The target is D,D-heptose 1,7-bisphosphate phosphatase from an uncultured Bacteroides species, in a sequence that may be only one domain of the protein.

Target sequence: MRNRAIFLDRDGTIIVDKGYIYRTEEIDLLPKVIDALQIFQKKGYLLIVITNQSGVGRGYYKVEDVILFNNALKCKLKKYNVIISDFFVCMHTPDDKCICRKPSPYLINKAIAKYSVDPEQSFMFGDKYTDVICGENAHVRSFLITEEHSLYYWSKVIEKNEHGI

Starting binder sequence: MSKKQLQLFNDVEGYLERNIDKEDFNYEEAAKFIGEKLKGLSEEEAKELINILAKVKITDNPKFKKKKKEVEELFKKVYEEYLKLKKQ

In silico complex, binder last:
Amino acid sequence: MRNRAIFLDRDGTIIVDKGYIYRTEEIDLLPKVIDALQIFQKKGYLLIVITNQSGVGRGYYKVEDVILFNNALKCKLKKYNVIISDFFVCMHTPDDKCICRKPSPYLINKAIAKYSVDPEQSFMFGDKYTDVICGENAHVRSFLITEEHSLYYWSKVIEKNEHGI
Amino acid sequence: MSKKQLQLFNDVEGYLERNIDKEDFNYEEAAKFIGEKLKGLSEEEAKELINILAKVKITDNPKFKKKKKEVEELFKKVYEEYLKLKKQ
């Protein structure tokens, strides 16, 4: 029996995207994101973050800053009984010619293997088209977060449907 | 996307990031450069990658959302350059 997962971008999906944020005081949860994550979790989905953090490769902040930021976010969400199962991070720039930067499915595929995820029963959400392509490359149904179709909107759609969307 | 398409995605993204804001940026020269980078792809792979790159630039970058026509024109020229090279 395999798990179902909601794969999530971090910036612009869970928290406000302020551009190369790395300080924990910059964590600013998007409206109704907690409610959406609680709905996904109640429906039995694991919550897994897939994020590009090129600020490290650009020299704007360090690996340690990313680790502290993600831990602070995890702790903040835990206060609302939201459990992020894991964070998968690419720290490279486009010029670094890595294998992990989205839209490459490398990190989603690592998460699928680590958590025994069924990609056909799972979803990817992000506010960038790069996120949609990333999920599609991993054979995960993927949808763009917009003001009209927020993470909360999608959580309500999935809440109503046994098969998701 | 194939592994080769993903590497070329990164190469083109890096190139545009370094150059698009330069005062002397030339769209025709950029289209030729990018088209040359893609010449090893099949036509199906090149068309797929070009469409993805254009949509990513329009959708994901606030600067390019306001330059939709310019981005579309750039990637049309990229495809034209790719086709010229395929006929050689």
């Amino acid at each position: 029996m395999r798990n179902r997962a909601i794969f999530l971008d971090r910036d612009g999906t869970i928290i406000v995207d302020k551009g190369y944020i790395y300080r924990t005081e910059e964590i600013d949860l998007l409206p109704k994101v907690i409610d959406a994550l609680q709905i996904f979790q109640k429906k039995g989905y694991l919550l897994i973050v897939i994020t590009n953090q090129s600020g490290v490769g650009r020299g704007y902040y360090k690996v340690e800053d990313v680790i502290l930021f993600n831990n602070a976010l995890k702790c903040k969400l835990k206060k609302y009984n939201v459990i992020i199962s894991d964070f998968f991070v690419c720290m490279h720039t486009p010029d670094d010619k890595c294998i992990c930067r989205k839209p490459s499915p490398y990190l989603i595929n690592k998460a699928i293997a680590k958590y025994s995820v069924d990609p056909e029963q799972s979803f990817m959400f992000g506010d960038k088209y790069t996120d949609v392509i990333c999920g599609e490359n991993a054979h995960v149904r993927s949808f763009l977060i917009t003001e009209e179709h927020s993470l909360y909107y999608w959580s309500k759609v999935i809440e109503k449907n046994e098969h998701g969307i | 996307m194939s592994k080769k398409q993903l590497q070329l995605f990164n190469d083109v993204e890096g190139y545009l990031e370094r150059n698009i804001d330069k005062e002397d940026f030339n769209y025709e020269e950029a289209a030729k450069f990018i088209g040359e980078k893609l010449k090893g792809l099949s036509e199906e792979e090149a068309k797929e990658l070009i469409n993805i790159l254009a949509k990513v630039k329009i959708t994901d970058n606030p600067k390019f959302k306001k330059k939709k026509k310019e981005v579309e024109e750039l990637f049309k020229k990229v495809y034209e350059e790719y086709l010229k090279l395929k006929k050689q």

Every structure and every binding outcome described here comes from a structure prediction model; none was measured in a laboratory.

Problem: The first round makes three changes to the starting binder: F9L and E13D in its first helix, and K55E in its third. Are they harmful or helpful?

Solution: Harmful, apparently, and by a wide margin in the predictions, so the starting binder remains the working design. There, Phe9 lies against the target's Pro103, Glu13 rests on Pro94 and forms a salt bridge with Arg101, and Lys55 covers Tyr129. With the three changes the model no longer settles on a trustworthy placement, so no new contacts can be read. Leucine is greasy like phenylalanine but has no aromatic ring to set against Pro103, which may be part of the loss. The round cannot separate the three.

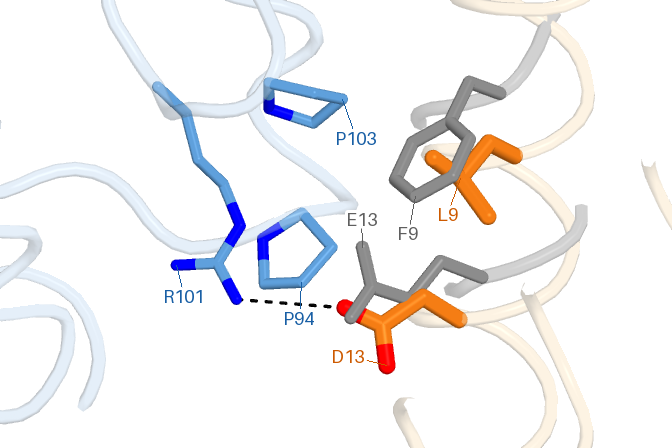
Close-up of F9L and E13D with the target's Pro94, Arg101 and Pro103; the old side chains are gray, the new ones orange and the target's residues blue. In every panel, a dashed line is a polar contact in that particular model; some don't hold up in repeat predictions, and the text doesn't count them.

Problem: The next round tries N10Y in the first helix, K57M in the third and V71G in the fourth. Assess whether the variant is likely to gain or lose affinity for the target.

Solution: Likely to gain affinity, by a plain margin in the predictions, and all three changes carry forward into the working design. Asn10 touches only the target's Pro94. Tyr10 keeps that contact, adds Arg101, and its side chain hydrogen-bonds to the backbone of Arg101. Positions 57 and 71 have no steady contact with the target before or after. Tyr10 is therefore the likeliest source of the gain, since it offers both a broad ring and a polar hydroxyl, but no variant tests it alone.

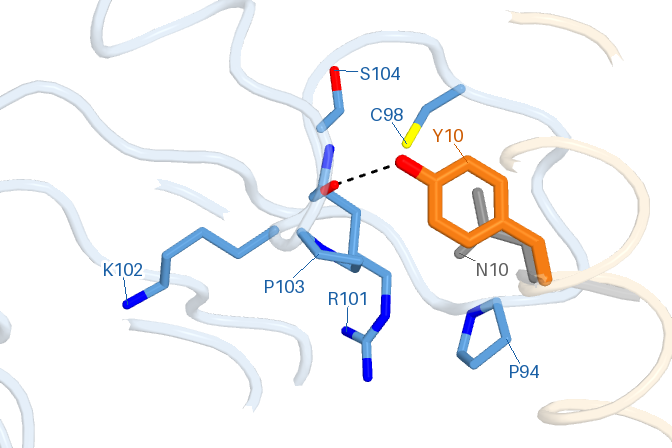
Close-up of N10Y with nearby target residues, including Pro94, Arg101 and Lys102.

Problem: Now M1H at the binder's leading loop, L6N in the first helix and V56T in the third are made together. Is the trio expected to be affinity-enhancing or affinity-reducing?

Solution: Expected to be strongly reducing; the working design is unchanged. Met1 lies against the target's Asn137 and hydrogen-bonds to it through its own backbone. His1 keeps both contacts and adds a side-chain hydrogen bond to the same residue. Thr56 still meets Tyr129, as Val56 does. The visible loss is at position 6, where Leu6 touches Pro103 and Ser104 but Asn6 reaches only Ser104. A polar amide is probably a poor replacement for a greasy side chain here, though the other two changes may contribute.

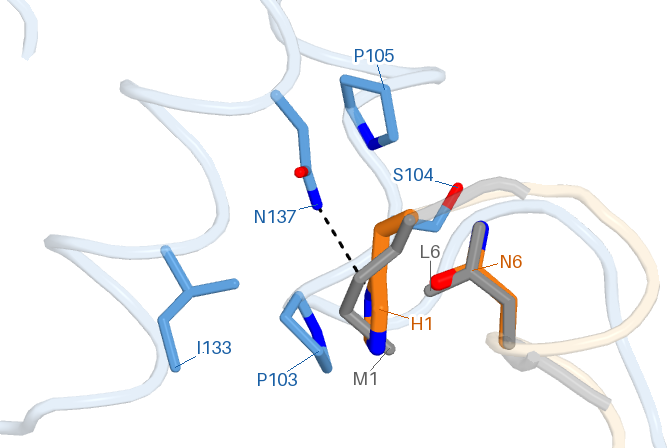
Close-up of M1H and L6N with the target's Pro103, Ser104, Pro105, Ile133 and Asn137.

Problem: This round combines L6Q and E13D in the first helix with D60N at the third. Are these changes harmful or helpful?

Solution: Harmful, apparently, with a large predicted drop, and the working design stays. Asp60 is the busiest residue of the three: it lies against the target's Lys128 and Tyr129, and its side chain hydrogen-bonds to the backbone of Tyr129 and Thr130 and to the side chain of Thr130. Leu6 touches Pro103 and Ser104, while Glu13 meets Pro94 and pairs with Arg101. The variant's placement is too uncertain to show what replaces these contacts. Asparagine is close to aspartate in size but has no charge, which may weaken that set of hydrogen bonds.

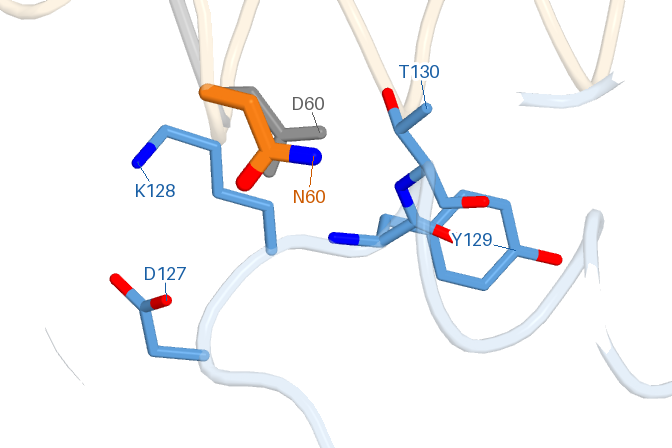
Close-up of D60N, with the variant laid onto the earlier design's pose, beside the target's Asp127, Lys128, Tyr129 and Thr130.

Problem: F9H and E17D alter the first helix, and D60Y alters the third. Assess whether the variant is likely to gain or lose affinity.

Solution: Likely to lose affinity, and heavily, so the working design does not move. Phe9 sits on the target's Pro103, Glu17 makes a salt bridge with Arg58, and Asp60 holds Tyr129 and Thr130 by hydrogen bonds. None of these can be followed into the variant, because the predicted placement is not reliable. One plausible reason is that tyrosine puts a large, uncharged ring where a small acid had been. The other two changes could matter as much.

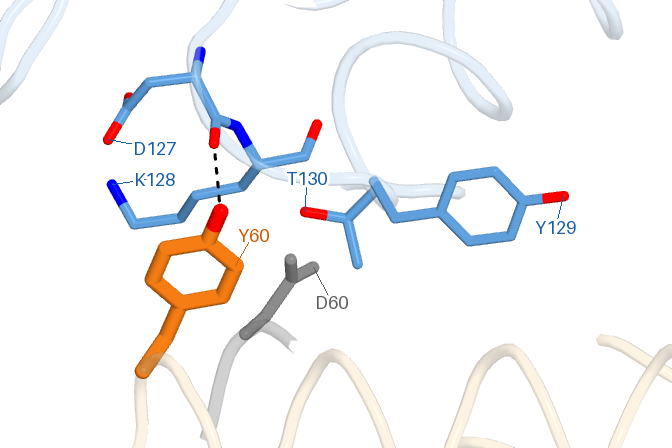
Close-up of D60Y with the target's Asp127, Lys128, Tyr129 and Thr130.

Problem: Three changes fall in the first helix: L6V, Q7V and G14R. Is the combination expected to be affinity-enhancing or affinity-reducing?

Solution: Expected to be reducing, by a large amount; the working design is kept. Arg14 does gain contacts, hydrogen-bonding to the backbone of the target's Pro94 and resting on Asp95, where Gly14 had only brushed both. Elsewhere contacts thin out. Val6 loses Pro103 and just grazes Ser104, and Val7 gives up the hydrogen bond that Gln7's side chain makes to the backbone of Cys98. Tyr10 also leaves Pro94, while Glu17 moves onto it. Valine has no polar group with which to replace glutamine's bond, a likely part of the cost.

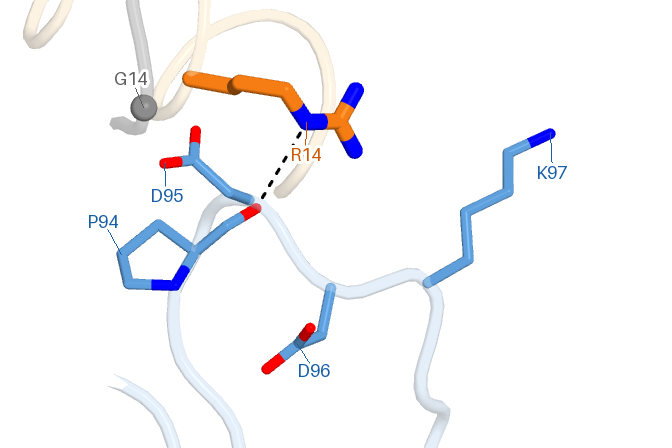
Close-up of G14R with the target's Pro94, Asp95, Asp96 and Lys97.

Problem: Y10D, E13F and E17K all alter the face of the first helix. Are they harmful or helpful?

Solution: Harmful, apparently, and severely so in the predictions. The working design still has Tyr10 against the target's Pro94 and Arg101, Glu13 paired with Arg101, and Glu17 paired with Arg58. The variant has no dependable placement, so its contacts are unknown. A reasonable inference is charge conflict: Lys17 would bring a positive charge to a spot where the target already presents a positive arginine. How much each change costs is not resolved.

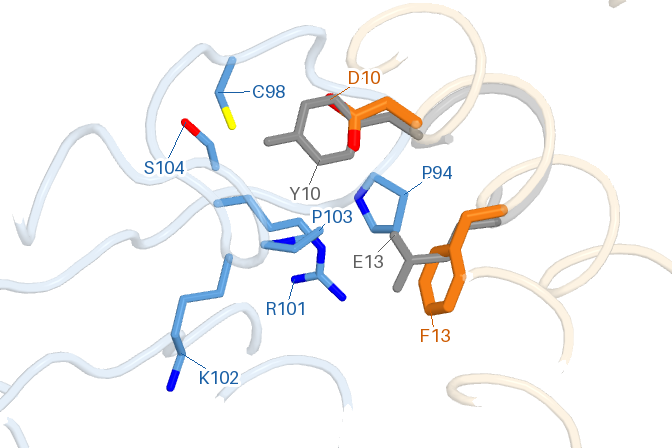
Close-up of Y10D and E13F, with the variant laid onto the earlier design's pose, near target residues including Pro94, Arg101 and Pro103.

Problem: The first helix now takes L6I, Q7M and E13Q. Assess whether this variant is likely to gain or lose affinity for the target.

Solution: Likely to lose a great deal of affinity, and the working design is retained. Ile6 keeps the target's Ser104 but not Pro103. Met7 rests on Lys97 in place of the hydrogen bond from Gln7 to the backbone of Cys98. Gln13 still lies on Pro94, but the salt bridge from Glu13 to Arg101 is gone. Glutamine carries no charge to pair with arginine, which probably contributes. Because three sets of contacts shift at once, the loss cannot be assigned to one of them.

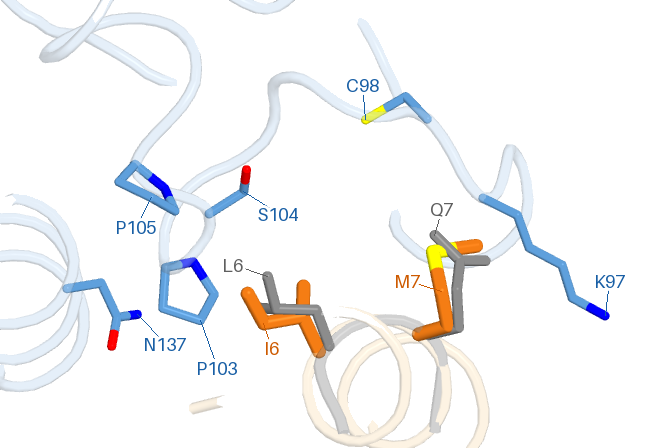
Close-up of L6I and Q7M with target residues including Lys97, Cys98, Pro103 and Ser104.

Problem: M1F in the leading loop, F9M in the first helix and K55M in the third come together. Is the set expected to be affinity-enhancing or affinity-reducing?

Solution: Expected to be strongly reducing, leaving the working design in place. Met9 still rests on the target's Pro103 and Met55 still covers Tyr129, so those contacts survive in kind. Phe1, however, only skims Ile133 and Asn137, and the hydrogen bond from the binder's backbone to Asn137 disappears. The unchanged Val56 also comes away from Tyr129. The bulkier ring at position 1 may fit poorly there, but Met9 and Met55 are not cleared by keeping their neighbors.

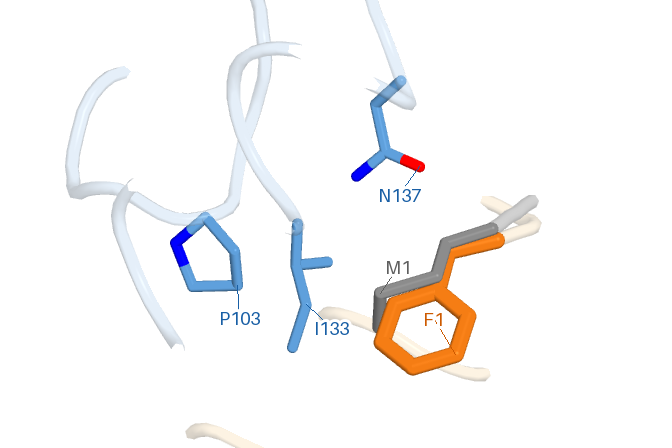
Close-up of M1F with the target's Pro103, Ile133 and Asn137.

Problem: Y10Q and E13M in the first helix are joined by V56A in the third. Are these changes harmful or helpful?

Solution: Harmful, apparently, by a plain predicted margin, so nothing carries forward. Gln10 does well on paper: it still touches the target's Pro94 and Arg101, and it hydrogen-bonds to the side chain of Arg101 and the backbone of Lys102. Met13, by contrast, has no steady contact, and Ala56 only grazes Tyr129 and Thr130. Gln7 trades its bond to Cys98 for contact with Lys97; Thr59 gains a bond to the backbone of Tyr129 as Asp60 draws away from that residue's surface. The uncharged methionine cannot replace Glu13's salt bridge with Arg101, a probable share of the loss.

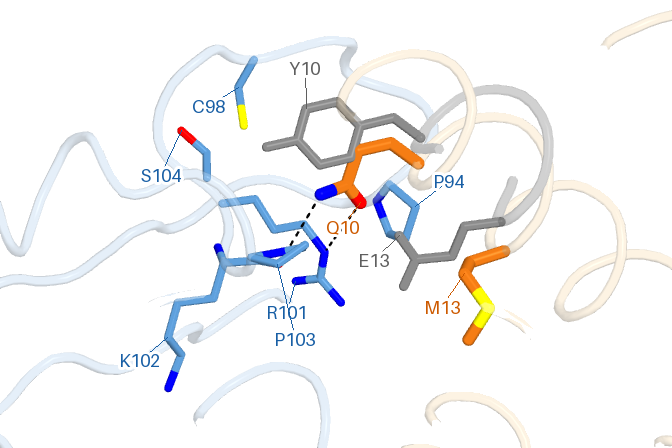
Close-up of Y10Q and E13M with target residues including Pro94, Arg101 and Lys102.

Problem: This round makes Y10D in the first helix, and V56I and D60F in the third. Assess whether the variant is likely to gain or lose affinity.

Solution: Likely to lose affinity, by a large margin, and the working design stands. Its Tyr10 bonds to the backbone of the target's Arg101, Val56 rests on Tyr129, and Asp60 bonds to Tyr129 and Thr130. The variant's placement cannot be trusted, so the fate of these contacts is unclear. Phenylalanine's side chain cannot hydrogen-bond as aspartate's does, which offers one likely reason. Nothing here shows whether V56I alone would be tolerated.

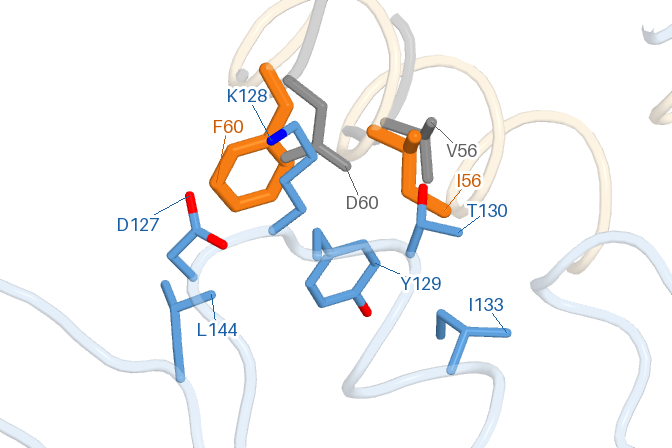
Close-up of V56I and D60F, with the variant laid onto the earlier design's pose, near target residues including Lys128, Tyr129, Thr130 and Ile133.

Problem: Y10S and R18K change the first helix while D60E changes the third. Is the trio expected to be affinity-enhancing or affinity-reducing?

Solution: Expected to be reducing, plainly though not drastically, and the working design is unchanged. Glu60 preserves every contact Asp60 makes with the target's Lys128, Tyr129 and Thr130. Ser10 bonds to the backbone of Pro94 but loses Arg101 altogether, and Lys18 merely skims Asp95, with which Arg18 forms a salt bridge. Gln7 loses its bond to Cys98 and Val56 its contact with Tyr129, while Glu17 gains Pro94. Serine is probably too small to cover what tyrosine covers. The contacts give no reason to blame Glu60, but do not clear it either.

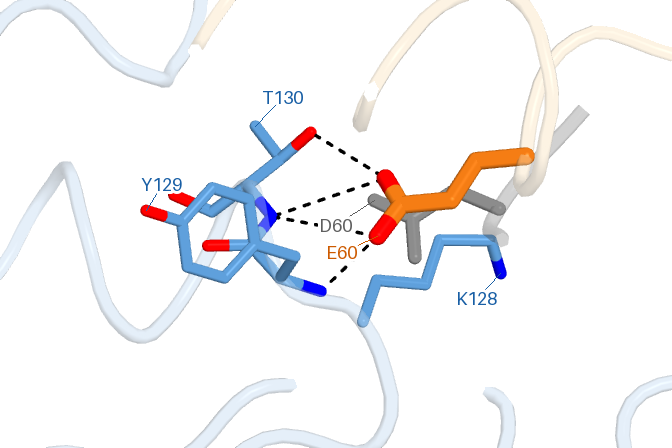
Close-up of D60E with the target's Lys128, Tyr129 and Thr130.

Problem: L6I and E17M in the first helix are paired with K55E in the third. Are they harmful or helpful?

Solution: Harmful, apparently, with a large predicted loss; the working design remains. Ile6 keeps the target's Ser104 and gives up Pro103. Glu55 stays against Tyr129 despite its reversed charge. Met17 only grazes Arg58 and Pro94, where Glu17 had formed a salt bridge with Arg58. Since methionine has no charge to offer that arginine, the missing pair is a likely contributor, though not one this round isolates.

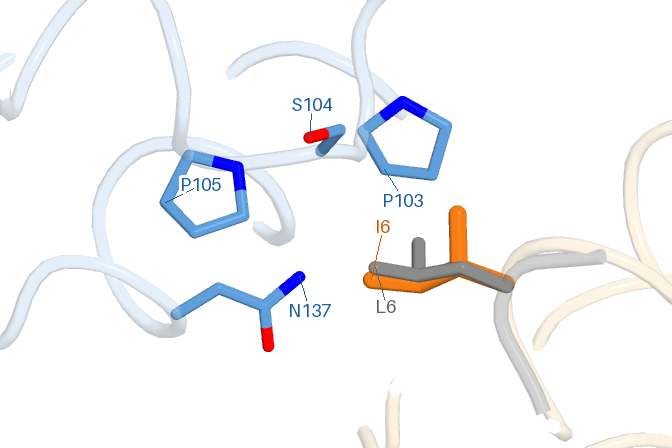
Close-up of L6I with the target's Pro103, Ser104, Pro105 and Asn137.

Problem: The first helix receives L6F, E17F and R18H. Assess whether this variant is likely to gain or lose affinity for the target.

Solution: Likely to lose much of its affinity, so the working design is kept. In it, Leu6 touches the target's Pro103 and Ser104, Glu17 pairs with Arg58, and Arg18 pairs with Asp95. The model gives no firm placement for the variant, and its new contacts cannot be described. Phenylalanine at position 17 has no charge to answer Arg58, which may help explain the result. The larger ring at position 6 and the histidine at 18 remain possible causes too.

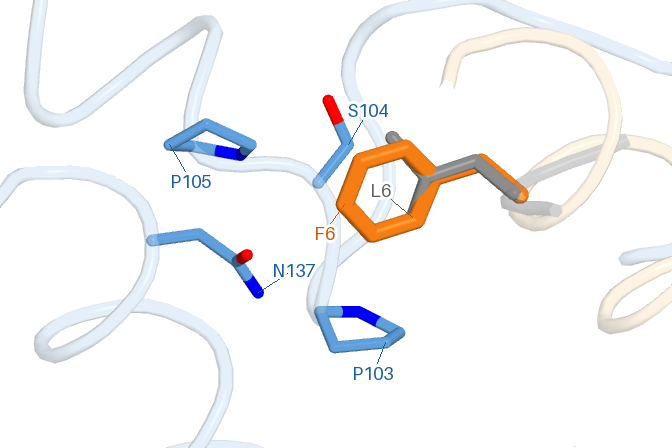
Close-up of L6F with the target's Pro103, Ser104, Pro105 and Asn137.

Problem: L6K, E13Q and E17K are made along the first helix. Is the combination expected to be affinity-enhancing or affinity-reducing?

Solution: Expected to be heavily reducing, and the working design does not change. Leu6's contacts with the target's Pro103 and Ser104, and the salt bridges from Glu13 to Arg101 and from Glu17 to Arg58, all lose their starting chemistry. The predicted placement is again too unsure to show substitutes. Two negative charges vanish and two positive ones appear on a helix that faces arginines, so repulsion is a fair inference.

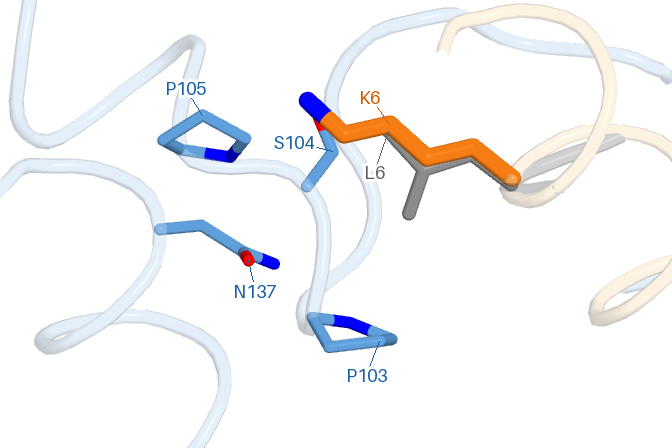
Close-up of L6K, with the variant laid onto the earlier design's pose, beside the target's Pro103, Ser104, Pro105 and Asn137.

Problem: K3Q and L6I alter the first helix, and I52A trims the third. Are these changes harmful or helpful?

Solution: Helpful, apparently, by a plain predicted margin, and all three join the working design. The contacts do not readily say why. Gln3 only skims the target's Ile99, Ile6 keeps Ser104 but loses Pro103, and Ala52 grazes Ile133, where Ile52 had rested firmly. Met1 no longer lies against Asn137, though its backbone hydrogen bond remains. In return, the unchanged Tyr10 gains Cys98 and Val56 gains Thr130. The smaller Ala52 may let the binder settle slightly differently, but no variant separates it from the other two.

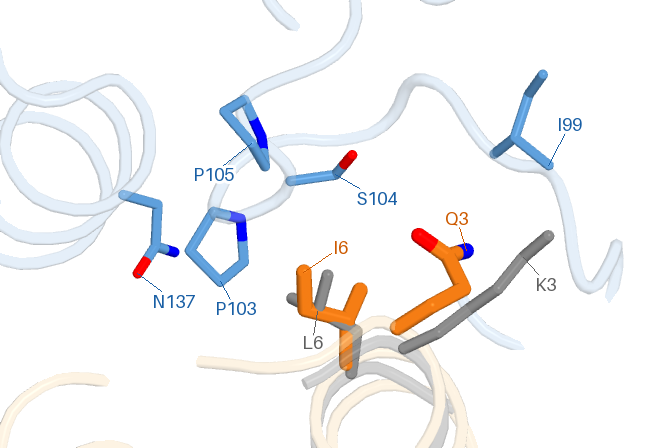
Close-up of K3Q and L6I with the target's Ile99, Pro103, Ser104, Pro105 and Asn137.

Problem: From this updated working design, E17D alters the first helix, and A52R and D60K the third. Assess whether the variant is likely to gain or lose affinity.

Solution: Likely to lose affinity, by a large margin, and the working design is retained. The binder is predicted to sit in a different pose. Asp17 still pairs with the target's Arg58, but Arg52 now bonds to the backbone of Lys18 and Gly19 and pairs with Glu26. Lys60 leaves Tyr129 and Thr130 for Tyr22 and Tyr60 on the target, close to the like-charged Arg23. Replacing an acid with a base at position 60 probably disfavors the original pose, though Arg52 may also pull the binder toward the new one.

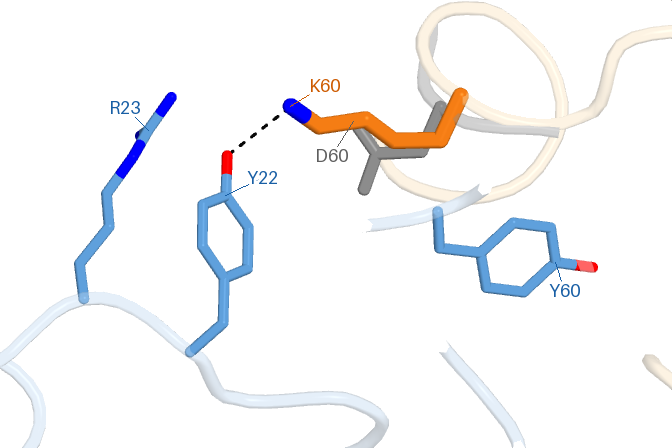
Close-up of D60K with the target's Tyr22, Arg23 and Tyr60, the old binder being laid onto the new pose.

The overall best is therefore the working design that entered this last round. It carries K3Q, L6I, N10Y, I52A, K57M and V71G, and is predicted to bind far better than the starting binder, with a confidently modelled interface.

Final binder sequence: MSQKQIQLFYDVEGYLERNIDKEDFNYEEAAKFIGEKLKGLSEEEAKELINALAKVMITDNPKFKKKKKEGEELFKKVYEEYLKLKKQ

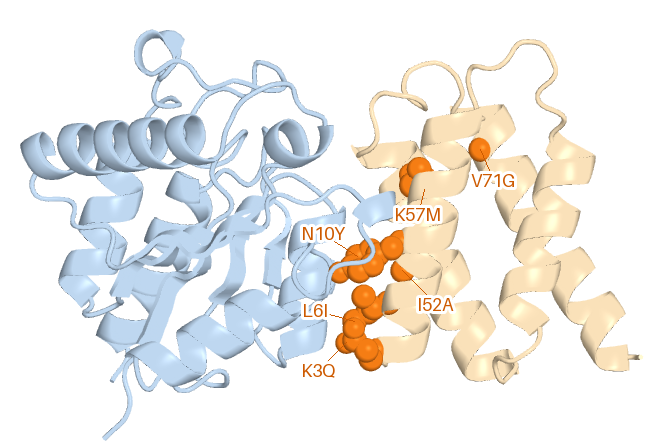
The whole final complex, with the target in pale blue, the binder in pale orange and the side chains that differ from the start as orange spheres.

What does this target want from a binder? The predictions favor a first helix that answers the target's charges. Glutamate at 13 faces Arg101 and glutamate at 17 faces Arg58, while arginine at 18 faces Asp95. Every replacement tried at these positions belongs to a losing round, even Asp17 where it kept its salt bridge. Lysine at 17 is best avoided beside Arg58.

Between those charges, the predictions favor tyrosine at 10, touching Pro94, Cys98 and Arg101; aspartate, glutamine and serine there all came with losses. They also favor phenylalanine at 9 against Pro103, and glutamine at 7 to bond with the backbone of Cys98. Position 6 seems to want a greasy side chain of moderate size. Isoleucine appears in one gain and two losses, so its company matters, while polar, charged, smaller or aromatic substitutes appear only in losses.

On the third helix, aspartate at 60 is the anchor, bonding to Tyr129 and Thr130. Neutral or positive replacements there are best avoided, and even glutamate, which keeps the contacts, came in a losing round. Lysine at 55, valine at 56 and threonine at 59 complete the cover over Tyr129. Alanine is accepted at 52, near Ile133. Since the changes always came in threes, these remain leanings of the predictions, and no single position has been tested by itself.